Q: The target is a phage tail assembly protein from Massilia: MAKTSNVKMSADGSAADITLTKPLNIDGTNVGALRMREPTVDDQLVHDLTNGSDAAREVEFMAKLCGLAPSNLRAMGLRDYRRVQEAFQLFID

The starting minibinder is: MEELREMAEEALRVEKQLGEPSFMARVFFKLVRRLLRNGFKSPHHRELFRIMYPSFRKRYLGQ

A model of the two together, with the target as the first chain:
Amino acid sequence: MAKTSNVKMSADGSAADITLTKPLNIDGTNVGALRMREPTVDDQLVHDLTNGSDAAREVEFMAKLCGLAPSNLRAMGLRDYRRVQEAFQLFID
Amino acid sequence: MEELREMAEEALRVEKQLGEPSFMARVFFKLVRRLLRNGFKSPHHRELFRIMYPSFRKRYLGQ
């Protein structure tokens, strides 16, 4: 049985809130949650033009949607990164 | 509509050849299966497919 949803769509559907298992340091500030904004058509087009491995391109894309630098996400634990992926999937479903 | 269906079916044939697709590829394949299941009746999912397919083609079909 799932205990508590760690990824929640905002009431208006414009963002997804992601609760982290461990605080993430962003430019000296520890945060316990992230917010992913709804991807736009332009975001997808920019992603299509990004060069690099699939993994590197994905991290850049996810970081942009969360308003973060790729390095912030690269420091994230894999459990929390999976939550970032789940948030993205909510917008495509 | 026939063009979209052919593109979607080709995408699924490519999926069968992939050993461990990336997350974004899996998102795309889920969308493809949804479109095929619903007969392409969702304008929202059709538009997402149209936007995402060129990246897939470039990445996996060598275009």
């Amino acid at each position: 049985m799932a205990k508590t949803s760690n990824v929640k769509m905002s009431a208006d559907g414009s963002a997804a809130d992601i609760t982290l298992t461990k605080p993430l340091n962003i430019d000296g500030t520890n945060v316990g949650a992230l917010r992913m904004r709804e991807p736009t058509v332009d975001d997808q087009l920019v992603h299509d033009l990004t060069n690099g491995s699939d993994a590197a391109r994905e991290v850049e894309f996810m970081a942009k949607l969360c308003g973060l630098a790729p390095s912030n996400l690269r420091a994230m634990g894999l459990r929390d990164y999976r939550r970032v992926q789940e948030a993205f999937q909510l917008f495509i479903d | 509509m026939e063009e979209l269906r052919e593109m979607a079916e080709e995408a699924l044939r490519v999926e069968k050849q992939l050993g461990e697709p990336s997350f974004m590829a899996r998102v795309f394949f889920k969308l493809v299966r949804r479109l095929l299941r619903n007969g392409f009746k969702s304008p929202h999912h059709r538009e997402l497919f149209r936007i995402m397919y060129p990246s897939f083609r470039k990445r996996y079909l060598g275009q």

All structures and outcomes here are computed predictions, and none has been measured experimentally.

What does Ser22Pro do in the binder?

A: Predicted affinity increases, and this mutant becomes the incumbent. Proline rests against target Asp54 as serine did, while binder Phe23 loses contact with target Met62. The contacts don't explain the gain, but proline restricts the backbone and may hold this loop in a shape suited to binding.

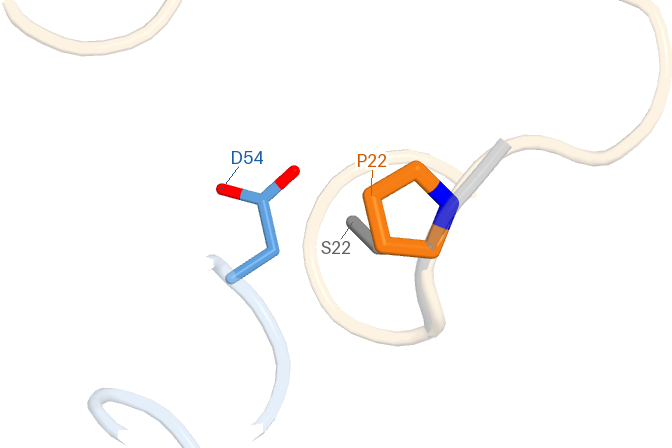
Ser22Pro beside target Asp54, with the old side chain in gray, the new one in orange and the target's residues in blue. Throughout, dashed lines are the polar contacts of just the one model drawn; only those that persist from model to model count as bonds in the text.

Q: What about Lys30Phe, in helix 2?

A: Predicted affinity decreases sharply. Lys30 forms a salt bridge with target Asp93, and with phenylalanine there the binder cannot be placed reliably. An uncharged ring probably makes a poor partner for the carboxylate, so lysine stays.

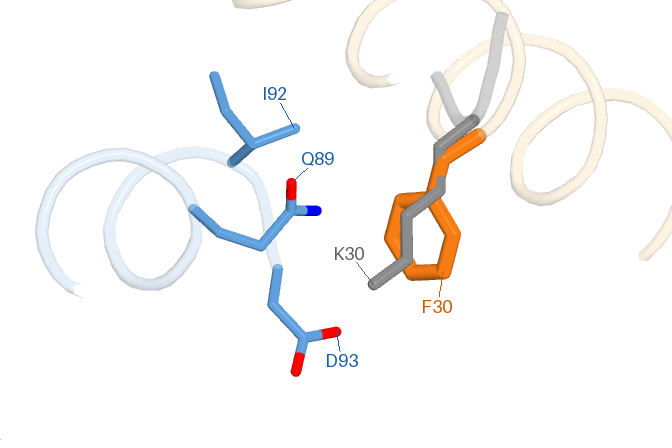
Lys30Phe with target Gln89, Ile92 and Asp93.

Q: And next door, Leu31Phe?

A: There is a large decrease in predicted affinity. Leu31 only grazes target Ile92, yet the mutant has no dependable binding arrangement. So marginal a contact explains little, though the bulkier ring might disturb the binder's own packing.

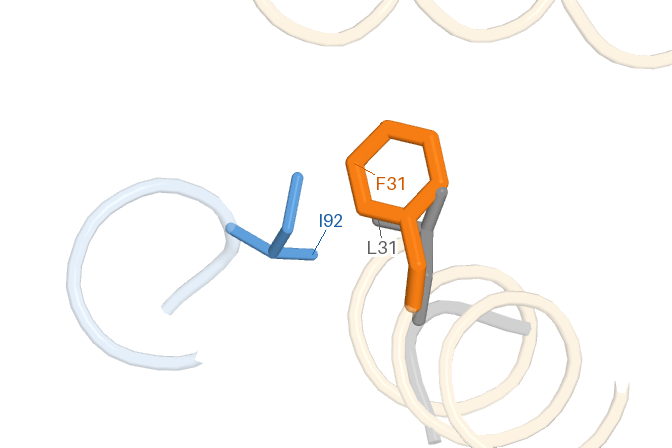
Leu31Phe near target Ile92.

Q: How do Phe23Trp and Lys30Tyr fare together?

A: Predicted affinity decreases steeply. In the incumbent's helix 2, Phe23 lies against target Glu58, Gln85 and Phe88, while Lys30 pairs with target Asp93. The mutant's placement is uncertain. Tryptophan may be too large and tyrosine lacks the positive charge, but their effects can't be separated.

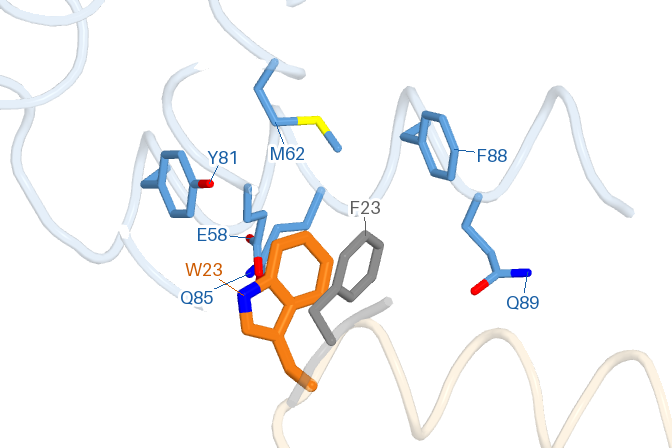
Phe23Trp laid onto the earlier design's pose, among target residues including Glu58, Gln85 and Phe88.

Q: What happens with Met24Gln?

A: It greatly decreases predicted affinity. Met24, in helix 2, nestles against target His47, Phe61 and Phe88, and no convincing complex emerges with glutamine. The two side chains are similar in size, which suggests that this aromatic patch prefers a nonpolar partner to an amide that must shed its water.

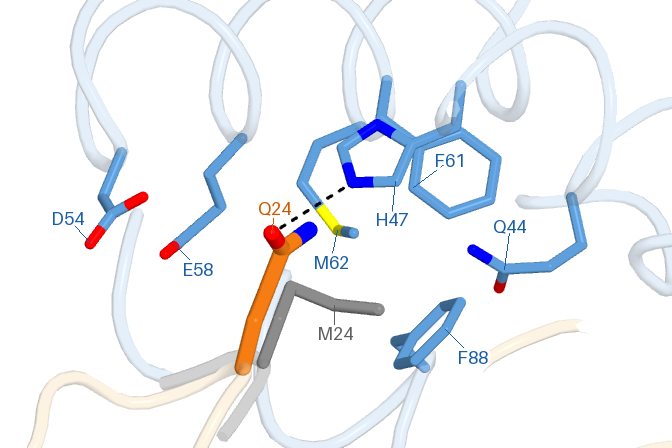
Met24Gln with target residues including His47, Phe61 and Phe88.

Q: In helix 3, what comes of His44Lys with Ser55Ala?

A: Predicted affinity increases, and both replacements join Pro22 in the incumbent. His44 only brushed the end of the target chain, whereas Lys44 hydrogen-bonds to the backbone of target Phe91 and Asp93. Ala55 gives up serine's hydrogen bond to target Asp48 but still sits against it.

Elsewhere, binder His45 gains a hydrogen bond to the backbone of target Ile92, binder Met52 meets target Gln44, and binder Val27 leaves target Gln89. The new backbone bonds plausibly help, though neither replacement can be credited alone.

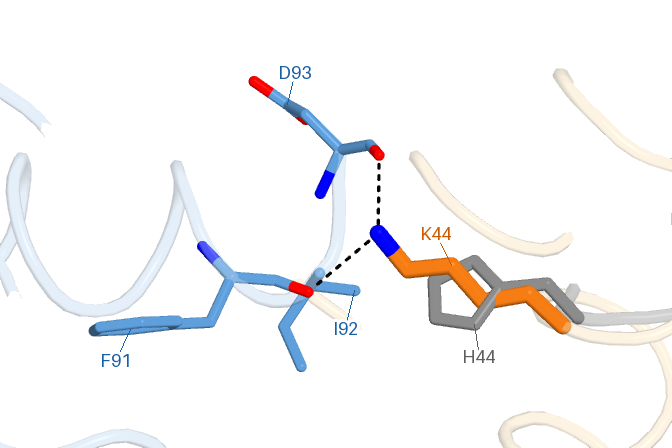
His44Lys with target Phe91, Ile92 and Asp93.

Q: Back in the loop, what does Pro22Val do?

A: Predicted affinity decreases markedly. Valine still touches target Asp54, and binder Phe23 regains target Met62. However, binder Arg34 loses its salt bridge to target Asp93, binder Lys44 loses its bond to that residue's backbone, and binder Leu48 parts from target Ile92. Proline's influence on loop shape may therefore reach across the interface.

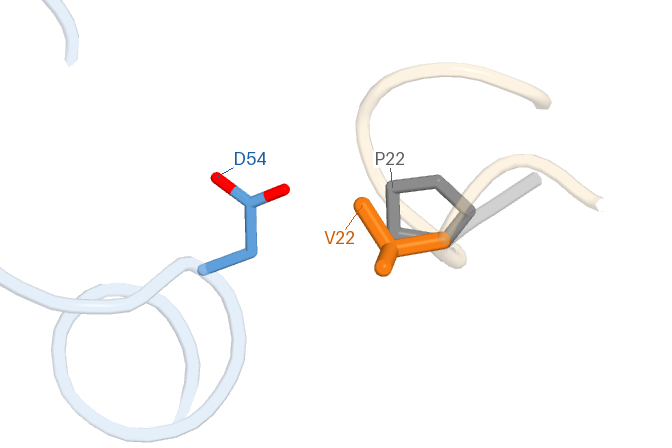
Pro22Val beside target Asp54.

Q: How does Lys30Phe behave in the present incumbent?

A: Again, predicted affinity decreases sharply. The charge that paired with target Asp93 is gone, and no trustworthy complex is modelled. Having Lys44 in the binder apparently doesn't compensate.

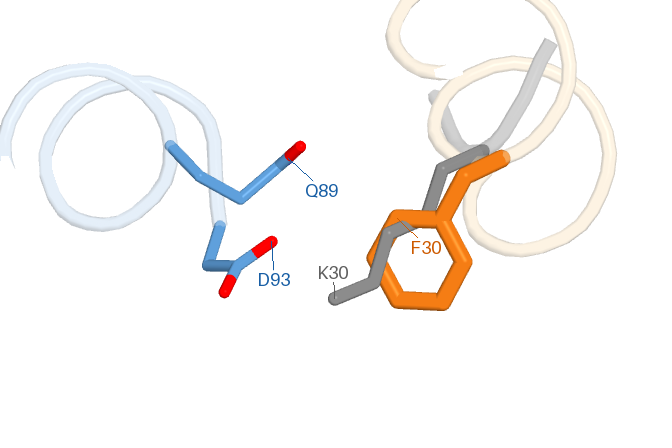
Lys30Phe laid onto the earlier design's pose, with target Gln89 and Asp93.

Q: What about Phe23Leu combined with Arg59Pro?

A: The pair brings a large decrease in predicted affinity and leaves the binding mode unresolved. It removes the ring that meets target Glu58, Gln85 and Phe88. It also removes Arg59, which forms a salt bridge with target Asp54 while lying against the like-charged target Arg57. Proline could additionally distort helix 3, but either replacement might be responsible.

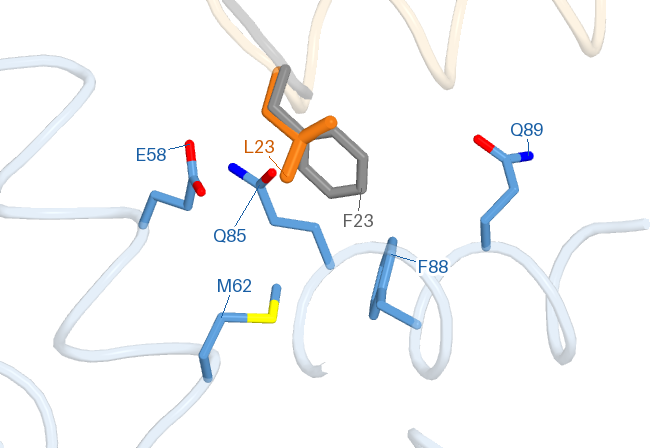
Phe23Leu superimposed on the earlier design's pose, with target residues including Glu58, Gln85 and Phe88.

Q: And Met52Ile, in helix 3?

A: Predicted affinity decreases substantially. Isoleucine keeps the contact with target Gln44, and binder Phe23 and Val27 even regain target Met62 and Gln89, respectively. These contacts don't account for the drop. Methionine stays.

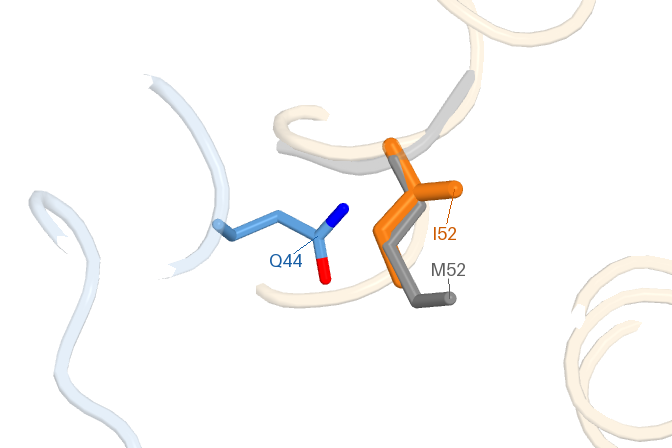
Met52Ile beside target Gln44.

Q: What follows from Phe23Lys plus Lys44Arg?

A: Predicted affinity decreases heavily, and the binder finds no clear seat. Lysine at position 23 might seem a match for target Glu58, but it offers no ring to target Phe88. Arginine at position 44 keeps the charge, yet may not reproduce the bonds to the backbone of target Phe91 and Asp93. Each replacement's share is unknown.

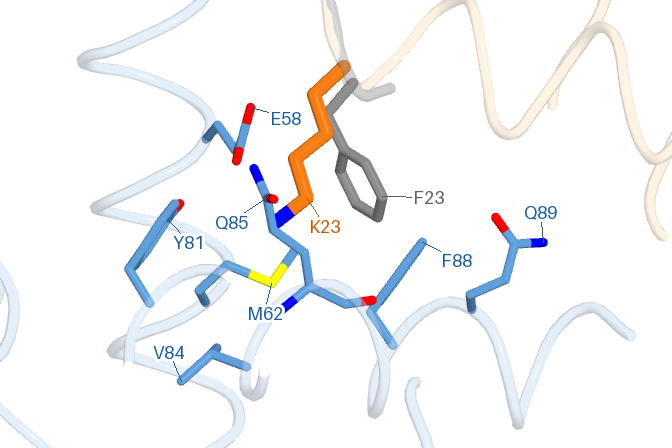
Phe23Lys laid onto the earlier design's pose, among target residues including Glu58, Gln85 and Phe88.

Q: What does Lys44Leu do alone?

A: It causes a steep decrease in predicted affinity, with no reliable docking. Leucine's side chain cannot hydrogen-bond to the backbone of target Phe91 and Asp93, supporting the idea that lysine's charged tip matters here.

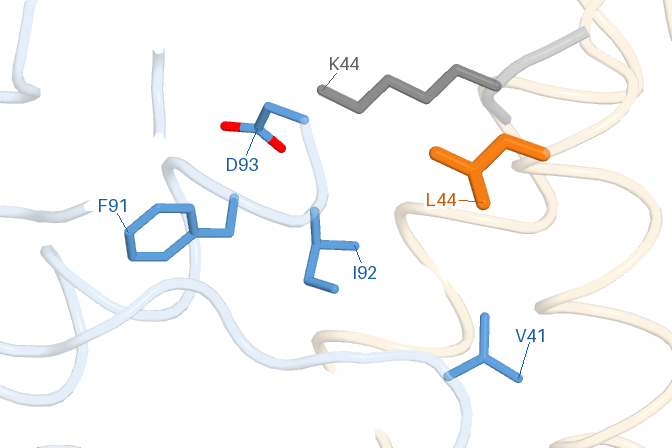
Lys44Leu with target Val41, Phe91, Ile92 and Asp93.

Q: And Phe23Leu by itself?

A: Predicted affinity decreases greatly, so this replacement is damaging even without Arg59Pro. The complex is too uncertain to read new contacts from. Leucine is hydrophobic, but probably cannot match phenylalanine's broad, flat fit against target Glu58, Gln85 and Phe88.

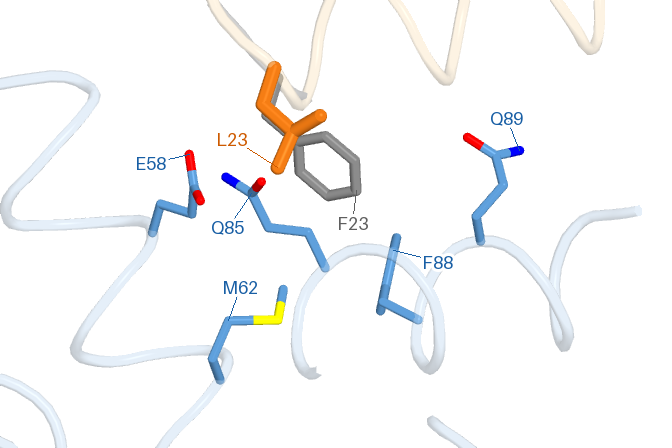
Phe23Leu overlaid on the earlier design's pose, with target Glu58, Met62, Gln85, Phe88 and Gln89.

Q: How about Pro22Asn with Phe23Thr?

A: Predicted affinity decreases by a wide margin, and no well-defined complex results. The incumbent has proline against target Asp54 and an aromatic ring against target Glu58, Gln85 and Phe88. Small polar residues may both loosen the loop and leave the ring's site underfilled, although the pair doesn't isolate either effect.

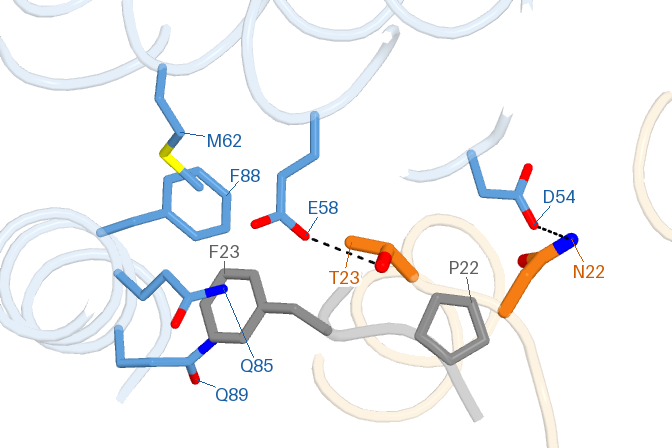
Pro22Asn and Phe23Thr with target residues including Asp54, Glu58, Gln85 and Phe88.

Q: What is the result of Val27Glu and Leu48Ile?

A: Together they strongly decrease predicted affinity, leaving the binder's position in doubt. Val27 in helix 2 covers target Phe88 and Ile92, and Leu48 in helix 3 also meets that isoleucine. A carboxylate on this hydrophobic patch is a likely cost, but the altered branching at position 48 could contribute.

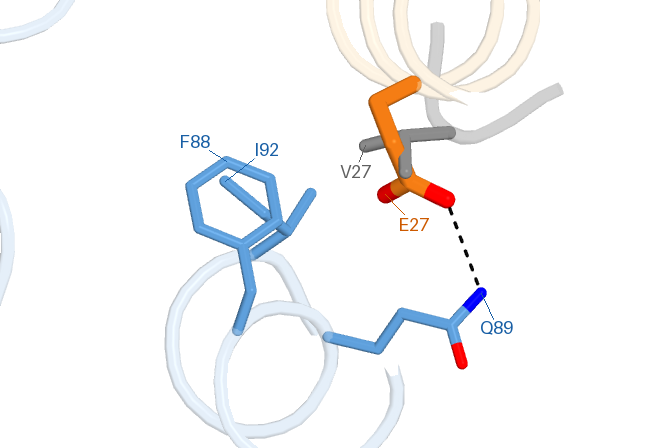
Val27Glu with target Phe88, Gln89 and Ile92.

Q: What does His45Lys do in helix 3?

A: A large decrease in predicted affinity follows. Histidine hydrogen-bonds to the backbone of target Ile92, whereas lysine merely skims target Ile92 and Asp93. Binder Lys44 also loses its backbone bonds. Target Gln44 trades binder Ile51 for Leu48, and binder Glu47 meets target Val41. Adjacent lysines may repel each other and unsettle the hold on the target's tail.

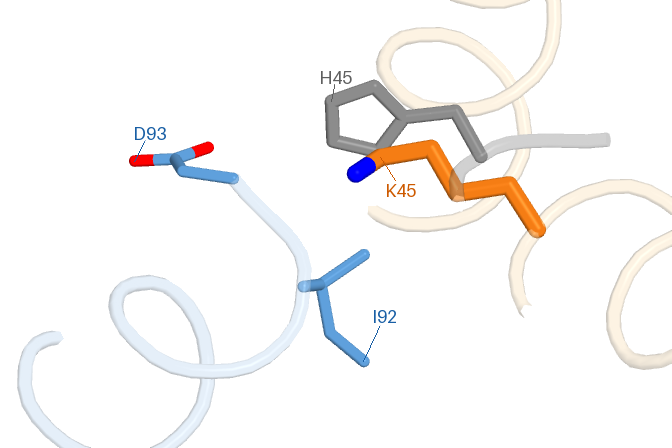
His45Lys with target Ile92 and Asp93.

Q: What about Pro22Phe together with Tyr60Arg?

A: Predicted affinity decreases sharply. Phe22 still leans on target Asp54, and Arg60 in helix 3 forms a salt bridge with that aspartate, which tyrosine scarcely reached. The contacts alone don't explain the loss. Giving up proline's rigidity would fit the Pro22Val result, but Arg60 cannot be cleared.

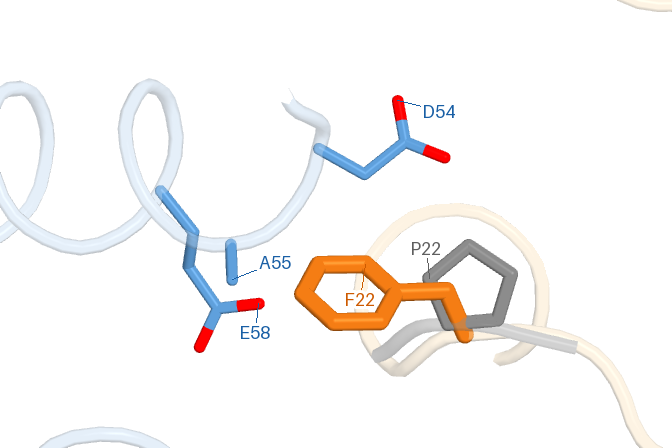
Pro22Phe with target Asp54, Ala55 and Glu58.

Q: How do Ala25Ser and Ile51Val fare?

A: Predicted affinity increases, and the incumbent takes on both. Position 25, in helix 2, has no consistent target contact before or after. In helix 3, Val51 keeps isoleucine's contacts with target Val41 and Gln44 and adds target Leu45. Binder Arg59 also no longer holds its charge close to target Arg57. The smaller valine may let the helix settle better, though an indirect contribution from serine remains possible.

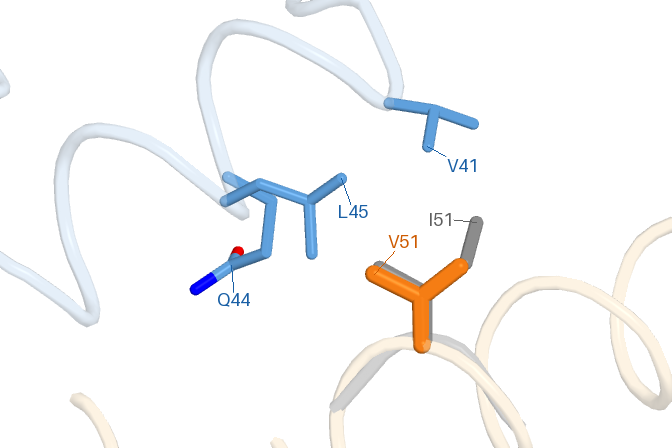
Ile51Val with target Val41, Gln44 and Leu45.

Q: And Met52Val?

A: Predicted affinity decreases steeply, so the incumbent stands. Met52 lies against target Gln44, while the valine mutant cannot be docked with any certainty. Both valine and isoleucine branch next to the backbone, suggesting that this helical position prefers a longer, flexible side chain.

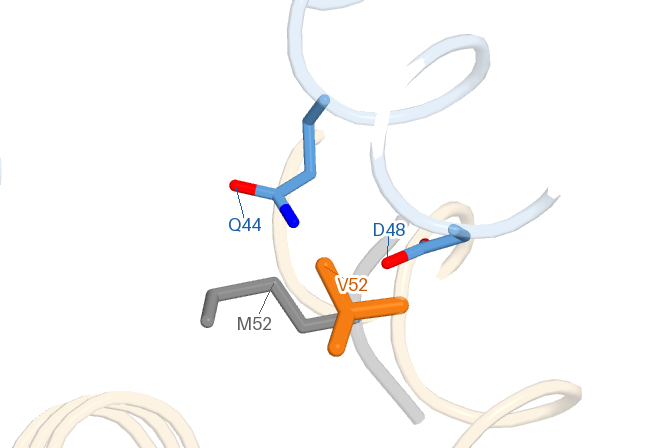
Met52Val with target Gln44 and Asp48.

Q: Which design is best overall?

A: The one carrying Ser22Pro, Ala25Ser, His44Lys, Ile51Val and Ser55Ala. Its predicted affinity is far above the starting design's, and its interface is modelled with confidence.

Its sequence is: MEELREMAEEALRVEKQLGEPPFMSRVFFKLVRRLLRNGFKSPKHRELFRVMYPAFRKRYLGQ

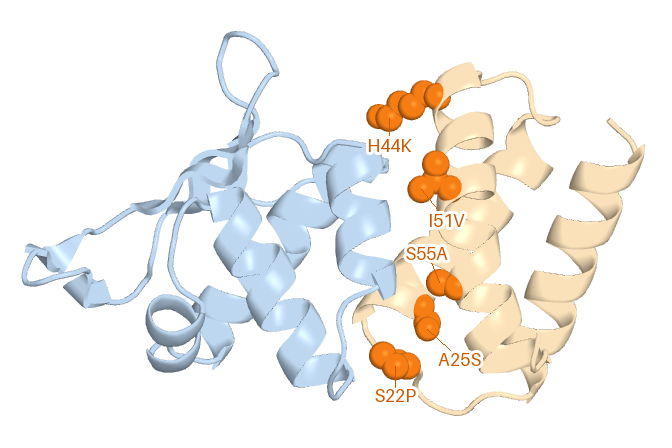
The whole final complex, with the target in pale blue, the binder in pale orange and side chains that differ from the start as orange spheres.

Q: What does this target want from a binder?

A: The predictions favor a hydrophobic core around target Phe61, Phe88 and Ile92, supplied by binder Phe23, Met24, Val27 and Leu48. The clearest evidence is for phenylalanine's ring at 23 and nonpolar methionine at 24. Just before them, they favor a rigid Pro22 against target Asp54.

At the target's tail, they favor positive charges and hydrogen-bond donors. Binder Lys30 and Arg34 pair with target Asp93, while binder Lys44 and His45 engage the backbone from target Phe91 to Asp93.

Further along helix 3, the favored design puts unbranched Met52 against target Gln44 and pairs Arg59 with target Asp54. It also has compact Val51 by target Val41, Gln44 and Leu45, and Ala55 by target Asp48, though each of these two is supported only as part of a double replacement.

The predictions argue against losing the binder's proline at 22 or phenylalanine at 23, a polar residue at 24, hydrophobic replacements at 30 or 44, a bulky ring at 31, lysine at 45 and branching near the backbone at 52. Less directly, they also disfavor a negative charge at 27.